Substitutions in a minibinder for a CoA-binding domain protein

The target is a bacterial CoA-binding domain-containing protein, and the sequence shown may be just one domain of it. The site is a surface of helices and neighboring loops, where hydrophobic residues lie among charged ones.

Target sequence: MGARFTNPSEEQIRALLKQVKTIAVVGLSASPSRPSYGVARALRGFGYRIIPVNPTVADVFGEKAYHSLPDLPGPVDLVDVFRESRHVAGLVDECISLKVPALWLQDGVLDEAAALRAREAGLTVIMDRCIYRDYARLLA

Starting design, a minibinder of 65 residues: SIYDLLSPEERRKVAKVNFSPDDRELLKEVAQGIKELKESGKNPVELRDLQYFAKAFYQYFINKQ

Predicted starting complex, target first:
């Protein structure tokens, strides 16, 4: 049988969320009508440093936004993705090149082949889940 | 309203939560976003995802009790 992507266990996800300090949020919107805004704002409230990655905004929450992952000023512990699934393969390539340790693909963001490729390259990968919902469930 | 996402029992639990000013402001912004998405009718996936976030946000405080 060919490999299938399955998410890490709840214990592994809980451990990851306790270790992470700095999160780059790809597709972070400045508009409250977008889920990325509420999720990132809540993550800041939990104490994470949030770095916005979105070429269409100048800043969010008073933090400078970067156009892309290669433009980031330093390493991050996790990349959280709110982009259409067609962008996942390219983002995985960037994360591998930058040696990002963890990649989180939000609800409805799906690319099984890219997720497997990232995991084979050594990344911790979560797919099709909300990081806020998992934090609230596992660490609250 | 955003409370429509919760069961009656969940509403009773949330009613007892003393939200911080920052959390009240976030809930206000999210509720406004849901209202705007409902009125436009153009973005059903975004509406669902924002409602899902709102429900999870309330569940966080319910689970801490």
């Amino acid at each position: 049988m060919g490999a299938r992507f399955t998410n890490p266990s709840e214990e592994q996800i809980r451990a990851l969320l306790k270790q992470v300090k700095t999160i780059a949020v790809v597709g972070l919107s400045a508009s409250p009508s977008r889920p990325s805004y509420g999720v990132a704002r809540a993550l800041r409230g939990f104490g994470y440093r949030i770095i916005p990655v979105n070429p269409t905004v100048a800043d969010v929450f008073g933090e400078k936004a970067y156009h892309s992952l290669p433009d980031l000023p330093g390493p991050v512990d996790l990349v959280d993705v709110f982009r259409e699934s067609r962008h996942v393969a390219g983002l995985v390539d960037e994360c591998i090149s930058l040696k990002v340790p963890a990649l989180w693909l939000q609800d409805g963001v799906l690319d099984e082949a890219a997720a497997l490729r990232a995991r084979e390259a050594g990344l911790t990968v979560i797919m099709d889940r909300c990081i806020y919902r998992d934090y609230a469930r596992l660490l609250a | 309203s955003i409370y429509d996402l919760l069961s009656p029992e969940e509403r009773r639990k949330v009613a007892k939560v003393n939200f911080s000013p920052d959390d009240r402001e976030l809930l206000k912004e999210v509720a406004q976003g849901i209202k705007e998405l409902k009125e436009s009718g153009k973005n059903p996936v975004e509406l669902r995802d924002l409602q899902y976030f709102a429900k999870a946000f309330y569940q966080y405080f319910i689970n801490k009790q």

Nothing here is measured in the lab: structures and outcomes alike are computed predictions.

The starting binder meets the site with its second and third helices. On helix 2, D22, L26, E29 and L37 follow the target from P32 to A42. On helix 3, E46, D49 and L50 face the target loop at S33 to P35, while F53, A56, F57 and Y60 cover the helical surface around target V39, F46, Y132 and A136. Each trial alters the best design so far, called the template, and is compared with it.

Trial 1 makes the substitution Y52T in helix 3, and the modelled interaction stays about the same. Binder Y52 only grazes target R133, and the smaller threonine has similarly faint contact with R133 and D107. Elsewhere, binder D23 gains a salt bridge to target R41, while binder E29 loses its hydrogen bond to target Y37 and binder F53 leaves target A42. These shifts may offset one another. The starting design remains the template.

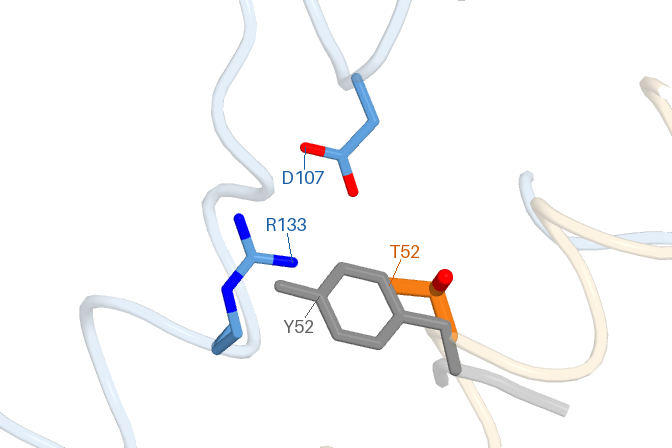
Y52T beside target D107 and R133, with the old side chain in gray, the new one in orange and target residues in blue. Only one of the repeated predictions is pictured each time, with dashes for its possible hydrogen bonds; the text goes by what most predictions agree on, which may be fewer bonds.

Trial 2 combines E46Y and L50R in helix 3, and the modelled interaction gets weaker. In the template, E46 forms a salt bridge with target R34 and L50 rests against target S33. The variant cannot be placed reliably, so its contacts are unknown. Removing an acid and adding a positive charge near R34 could both be unfavorable, but their effects cannot be separated. Neither is kept.

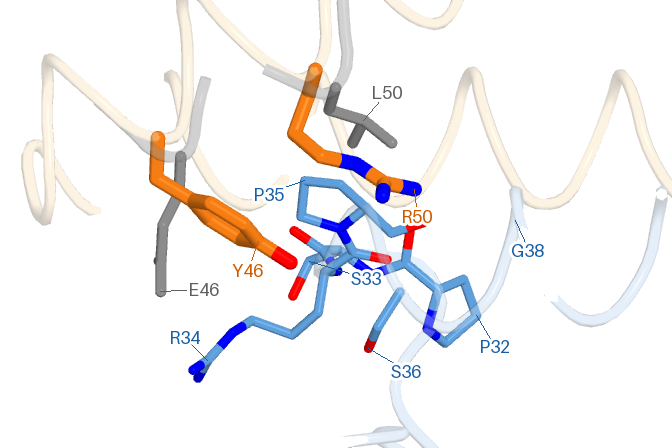
E46Y and L50R laid onto the template's pose, near target S33, R34 and P35.

Trial 3 places L26D in helix 2 and is expected to give a weaker binder. Binder L26 lies against target R41 and A42, and no dependable arrangement emerges for the aspartate variant. An acid might seem a natural partner for R41, but an arginine also has a hydrocarbon stem that a leucine can cover. Losing that nonpolar contact is a likely cost, and L26 stays.

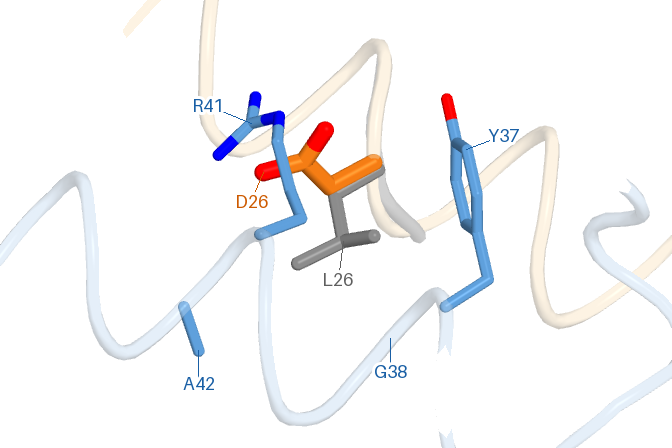
L26D laid onto the template's pose, with target Y37, G38, R41 and A42.

With F53Y in trial 4, the modelled interaction weakens. Binder F53, on helix 3, sits among target G38, V39, A42 and Y132. Tyrosine adds only a hydroxyl, which may lack room or a hydrogen-bond partner in this largely nonpolar spot, although the variant's placement is too uncertain to show that. The template keeps F53.

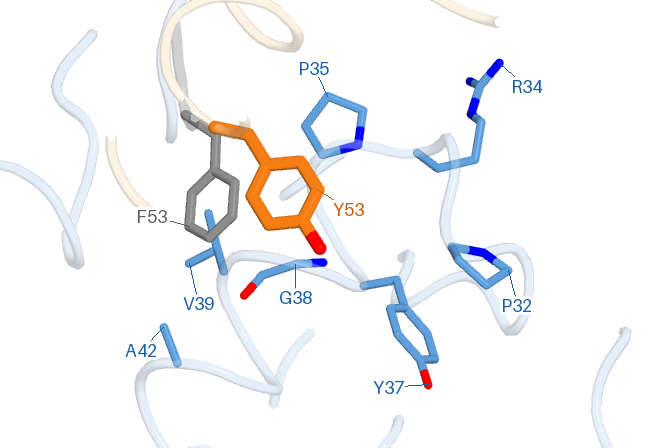
F53Y with nearby target residues, including G38, V39 and A42.

Trial 5 pairs L26R with L50M, and the result is expected to be a weaker binder. The template's leucines touch target R41 and A42 from position 26 and target S33 from position 50, while the variant has no trustworthy bound structure. Methionine is a mild replacement, whereas arginine brings a like charge toward R41. That makes L26R the likelier cause, in keeping with L26D, but it is not tested alone. Both are dropped.

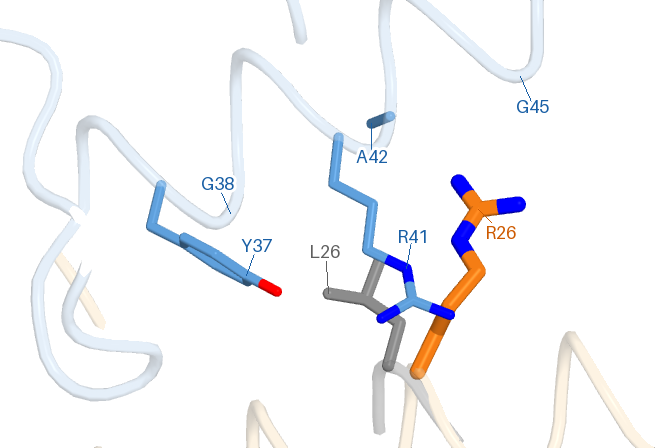
L26R near target Y37, G38, R41 and A42.

Trial 6 introduces F57M and N63R in helix 3, and the modelled interaction gets stronger. Binder F57 contacts target A42 and Y132, with a backbone hydrogen bond to the latter, and methionine keeps only the packing against Y132. Binder N63 scarcely reaches target A136, whereas the longer arginine hydrogen-bonds to its backbone. The gain could come from that bond, from an easier fit of the flexible methionine, or from both. The pair enters the template.

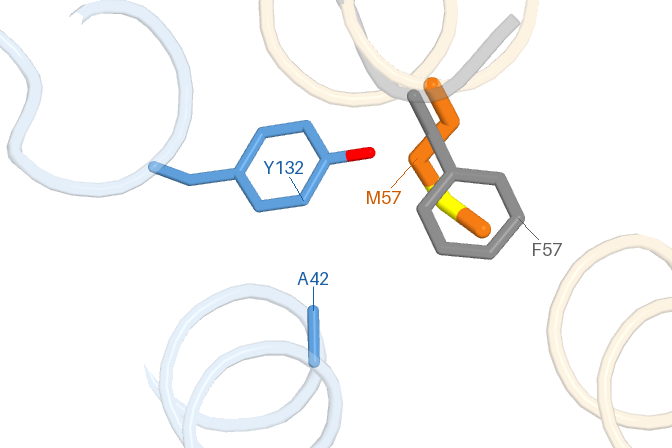
F57M beside target A42 and Y132.

In trial 7, E29M and R63M together make the modelled interaction weaker. In this template, binder E29 on helix 2 touches target P32 and forms a salt bridge with target R41, while M29 lies against P32 and Y37. Binder M63 exchanges the hydrogen bond to the backbone of target A136 for contact with A140. Both substitutions trade a polar interaction for nonpolar packing, and either trade could account for the decline. The template is unchanged.

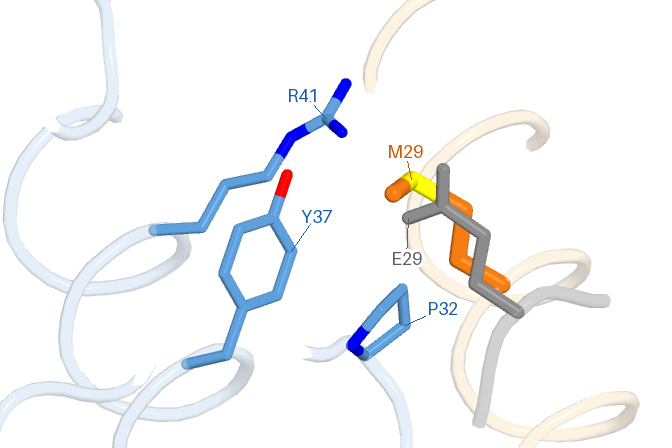
E29M with target P32, Y37 and R41.

Trial 8 tests M57R, which is expected to make a much weaker binder. Binder M57 leans on target Y132, and the arginine variant finds no convincing position on the target. Phenylalanine and methionine both pack here, which suggests that the spot needs a hydrophobic side chain and copes poorly with a partly buried charge. M57 is retained.

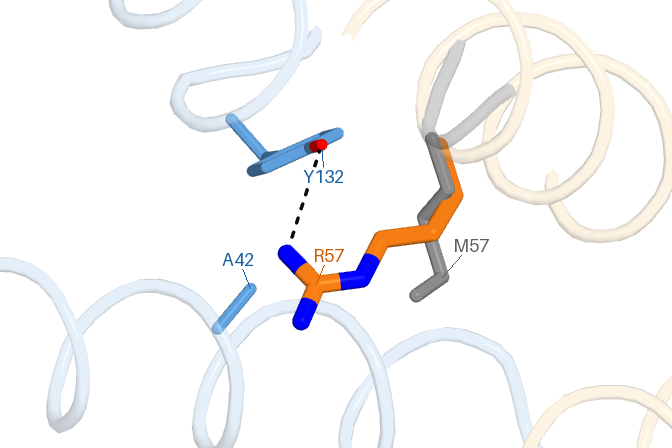
M57R beside target A42 and Y132.

Trial 9 makes the substitution F53V, and the modelled interaction gets weaker. Where binder F53 spans target G38, V39, A42 and Y132, valine reaches only V39. Hydrophobic character alone is apparently not enough, and the short, branched side chain probably leaves the space underfilled. Phenylalanine stays.

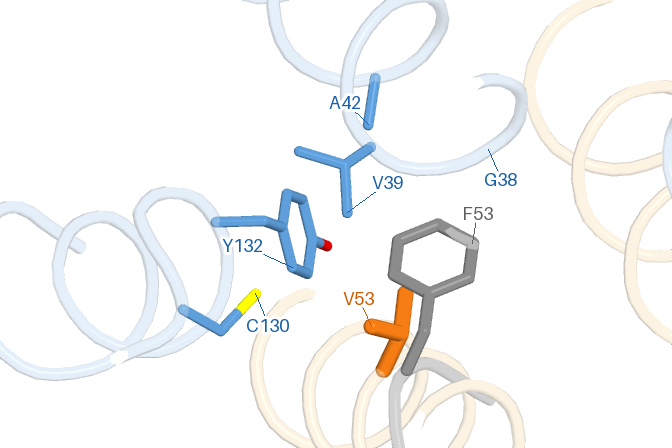
F53V among target G38, V39, A42, C130 and Y132.

Trial 10 puts D49Q in helix 3, and the modelled interaction gets much stronger. Binder D49 touches target P35 but holds its negative charge close to target D107. Glutamine keeps the P35 contact, packs against target F82 and D107, and hydrogen-bonds to the D107 backbone. The likely explanation is that a longer, neutral side chain removes the repulsion and supplies a hydrogen-bond donor. Binder V45 and Y52 also settle against target G108 and D107, respectively, while binder E29 loses its salt bridge to target R41 and binder L50 leaves target S33. D49Q joins the template.

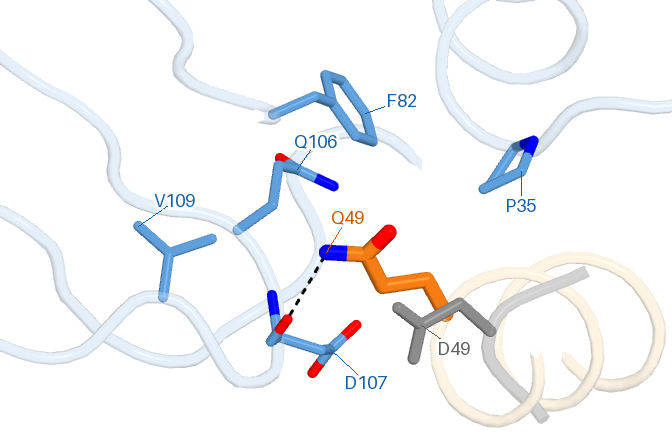
D49Q with target P35, F82, Q106, D107 and V109.

Trial 11 combines L37E in helix 2 with L50H in helix 3, giving what is expected to be a weaker binder. Binder L37 just brushes target R34, and glutamate makes no lasting contact despite its complementary charge. Binder L50 rests on target P35, and histidine touches both P35 and R34. The contacts do not readily explain the decline, and neither substitution is carried forward.

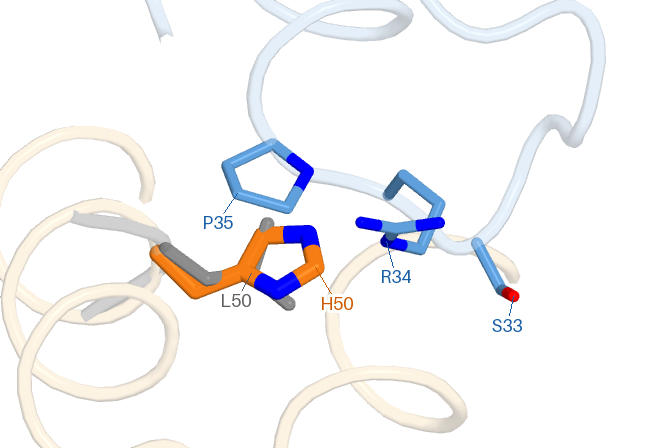
L50H beside target S33, R34 and P35.

In trial 12, L37Y leaves the modelled interaction essentially unchanged. The tyrosine hydrogen-bonds to target R34, which the leucine hardly reaches. A bond at the rim of an interface competes with water, which may be why it adds so little. The template keeps L37.

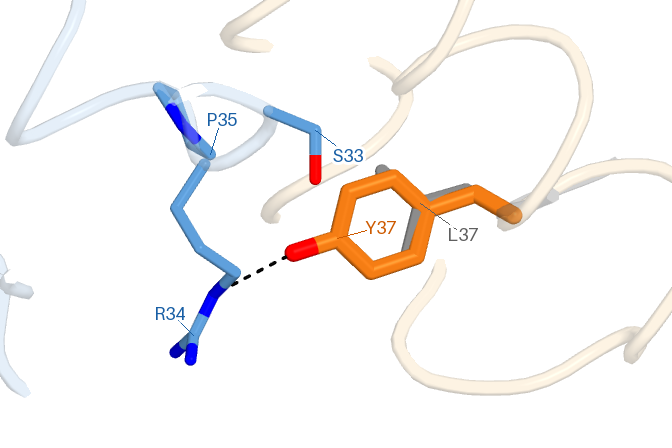
L37Y near target S33, R34 and P35.

Trial 13 makes D22A and E29Q in helix 2, and the variant is expected to bind about as well as the template. Binder position 22 has only marginal contact with target R41 as either residue. Binder Q29 keeps the contact with target P32 and adds a hydrogen bond to R41, while binder E36 gains one to target S33. The two acids appear dispensable here, unless the new bonds make up for their loss. Neither substitution is adopted.

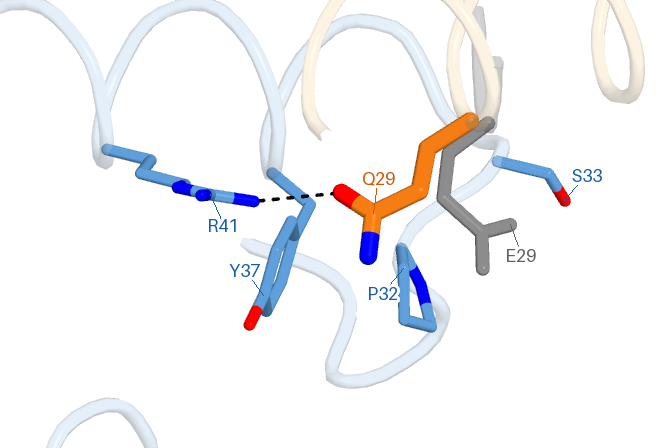
E29Q with target P32, S33, Y37 and R41.

With E29A and L50Q in trial 14, the modelled interaction holds roughly steady. Alanine is enough to preserve the contact with target P32. Binder Q50 lies on target P35, as the leucine does, and adds a hydrogen bond to the backbone of target S33. Binder D23 also gains a salt bridge to target R41, and binder L26 spreads onto target Y37 and G38. The added contacts bring no clear net benefit, so the template stands.

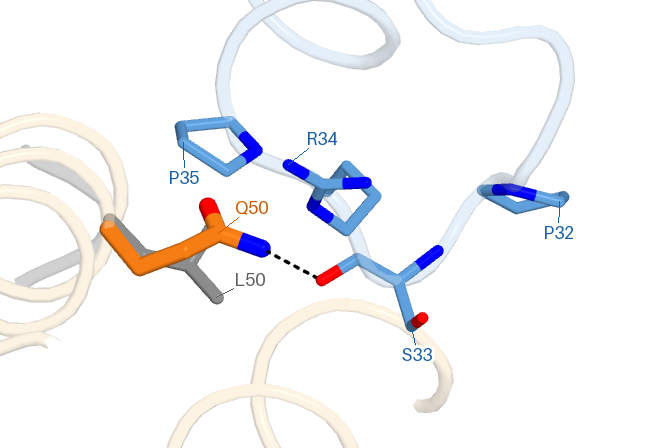
L50Q along target P32, S33, R34 and P35.

Trial 15 tests Y60L in helix 3, with little change in the modelled interaction. Leucine touches target F46, A136 and A140 just as the tyrosine does. This patch seems to need hydrophobic bulk more than an aromatic ring or a hydroxyl. Y60 remains in place.

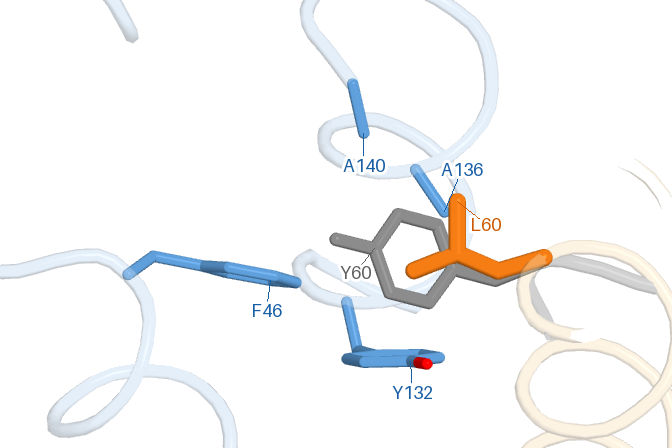
Y60L with target F46, Y132, A136 and A140.

Trial 16 pairs E29A with F53D, and the modelled interaction gets much weaker. In the template, E29 touches target P32 and F53 fills the space between target G38, V39, A42 and Y132. The variant's own contacts cannot be assigned reliably. Since E29A is tolerated in trial 14 and the other replacements of F53 fare poorly, the probable cause is a small, charged side chain in the ring's nonpolar seat. The variant is set aside.

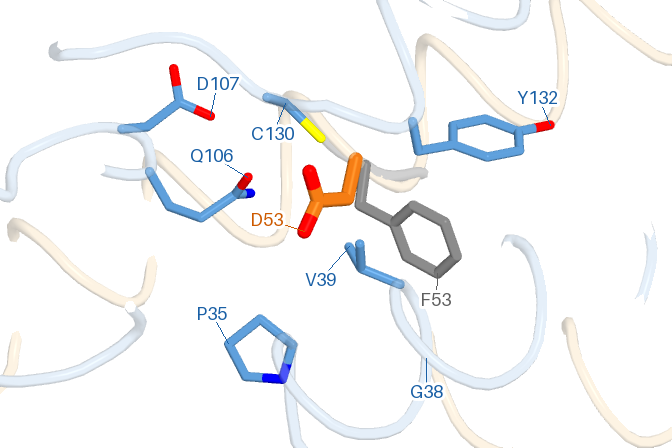
F53D laid onto the template's pose, with target residues including G38, V39, D107 and Y132.

Trial 17 combines E29A with Y52T, and the result is expected to be a stronger binder. Binder A29 maintains the contact with target P32. Whereas binder Y52 simply rests against target D107, threonine hydrogen-bonds to it and packs against target C130 and R133. Binder D23 gains the salt bridge to target R41, binder L26 reaches target Y37 and G38, and binder F53 loses touch with target A42. Both substitutions enter the template.

Y52T alone makes no clear difference in trial 1, when the binder still carries D49. One reading is that Q49 now seats helix 3 so that the threonine can reach target D107. The gains at binder D23 and L26 also occur in trial 14 without benefit, which fits that reading, but neither substitution is tested alone on this template, so the credit belongs to the pair.

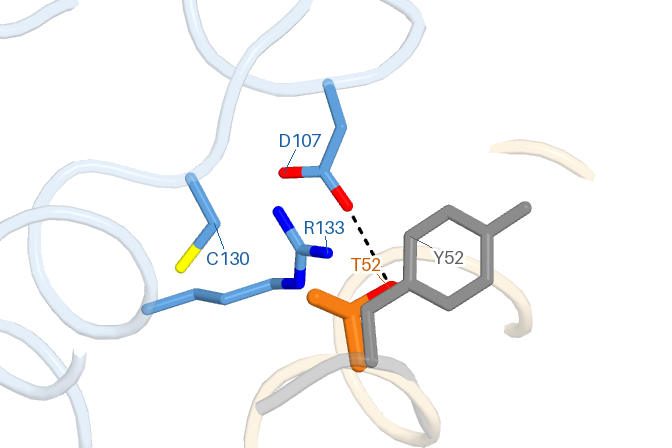
Y52T with target D107, C130 and R133.

The best design overall is that of trial 17, which carries E29A, D49Q, Y52T, F57M and N63R. It is expected to be a much stronger binder than the starting design, and its interface is predicted with confidence.

Final sequence: SIYDLLSPEERRKVAKVNFSPDDRELLKAVAQGIKELKESGKNPVELRQLQTFAKAMYQYFIRKQ

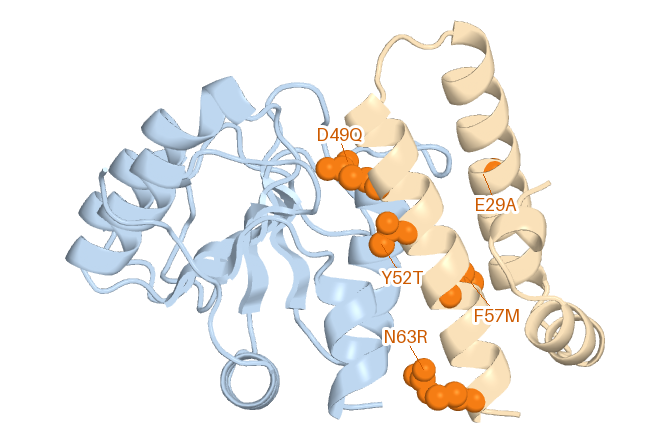
The final complex, with the target in pale blue, the binder in pale orange and the side chains that differ from the start as orange spheres.

The predictions favor a binder with a hydrophobic center carried by positions 26, 53, 57 and 60. Phenylalanine is the best residue tried at 53, against target G38, V39 and Y132, and leucine is the best at 26, beside target R41. Methionine suits 57, next to target Y132, and either tyrosine or leucine serves at 60, over target F46, A136 and A140.

Around that center, the predictions favor neutral hydrogen-bond donors facing target D107, above all glutamine at binder position 49, accompanied in the best design by threonine at 52. That design also has arginine at 63 reaching the backbone of target A136, and acids at 23 and 46 paired with target R41 and R34, though none of these is tested alone. Binder position 29 can be as small as alanine, and extra hydrogen bonds from 29, 37 or 50 bring no clear predicted gain. The things to avoid are an acid at 49, a charge at 26, 53 or 57, and a smaller or more polar side chain in place of F53.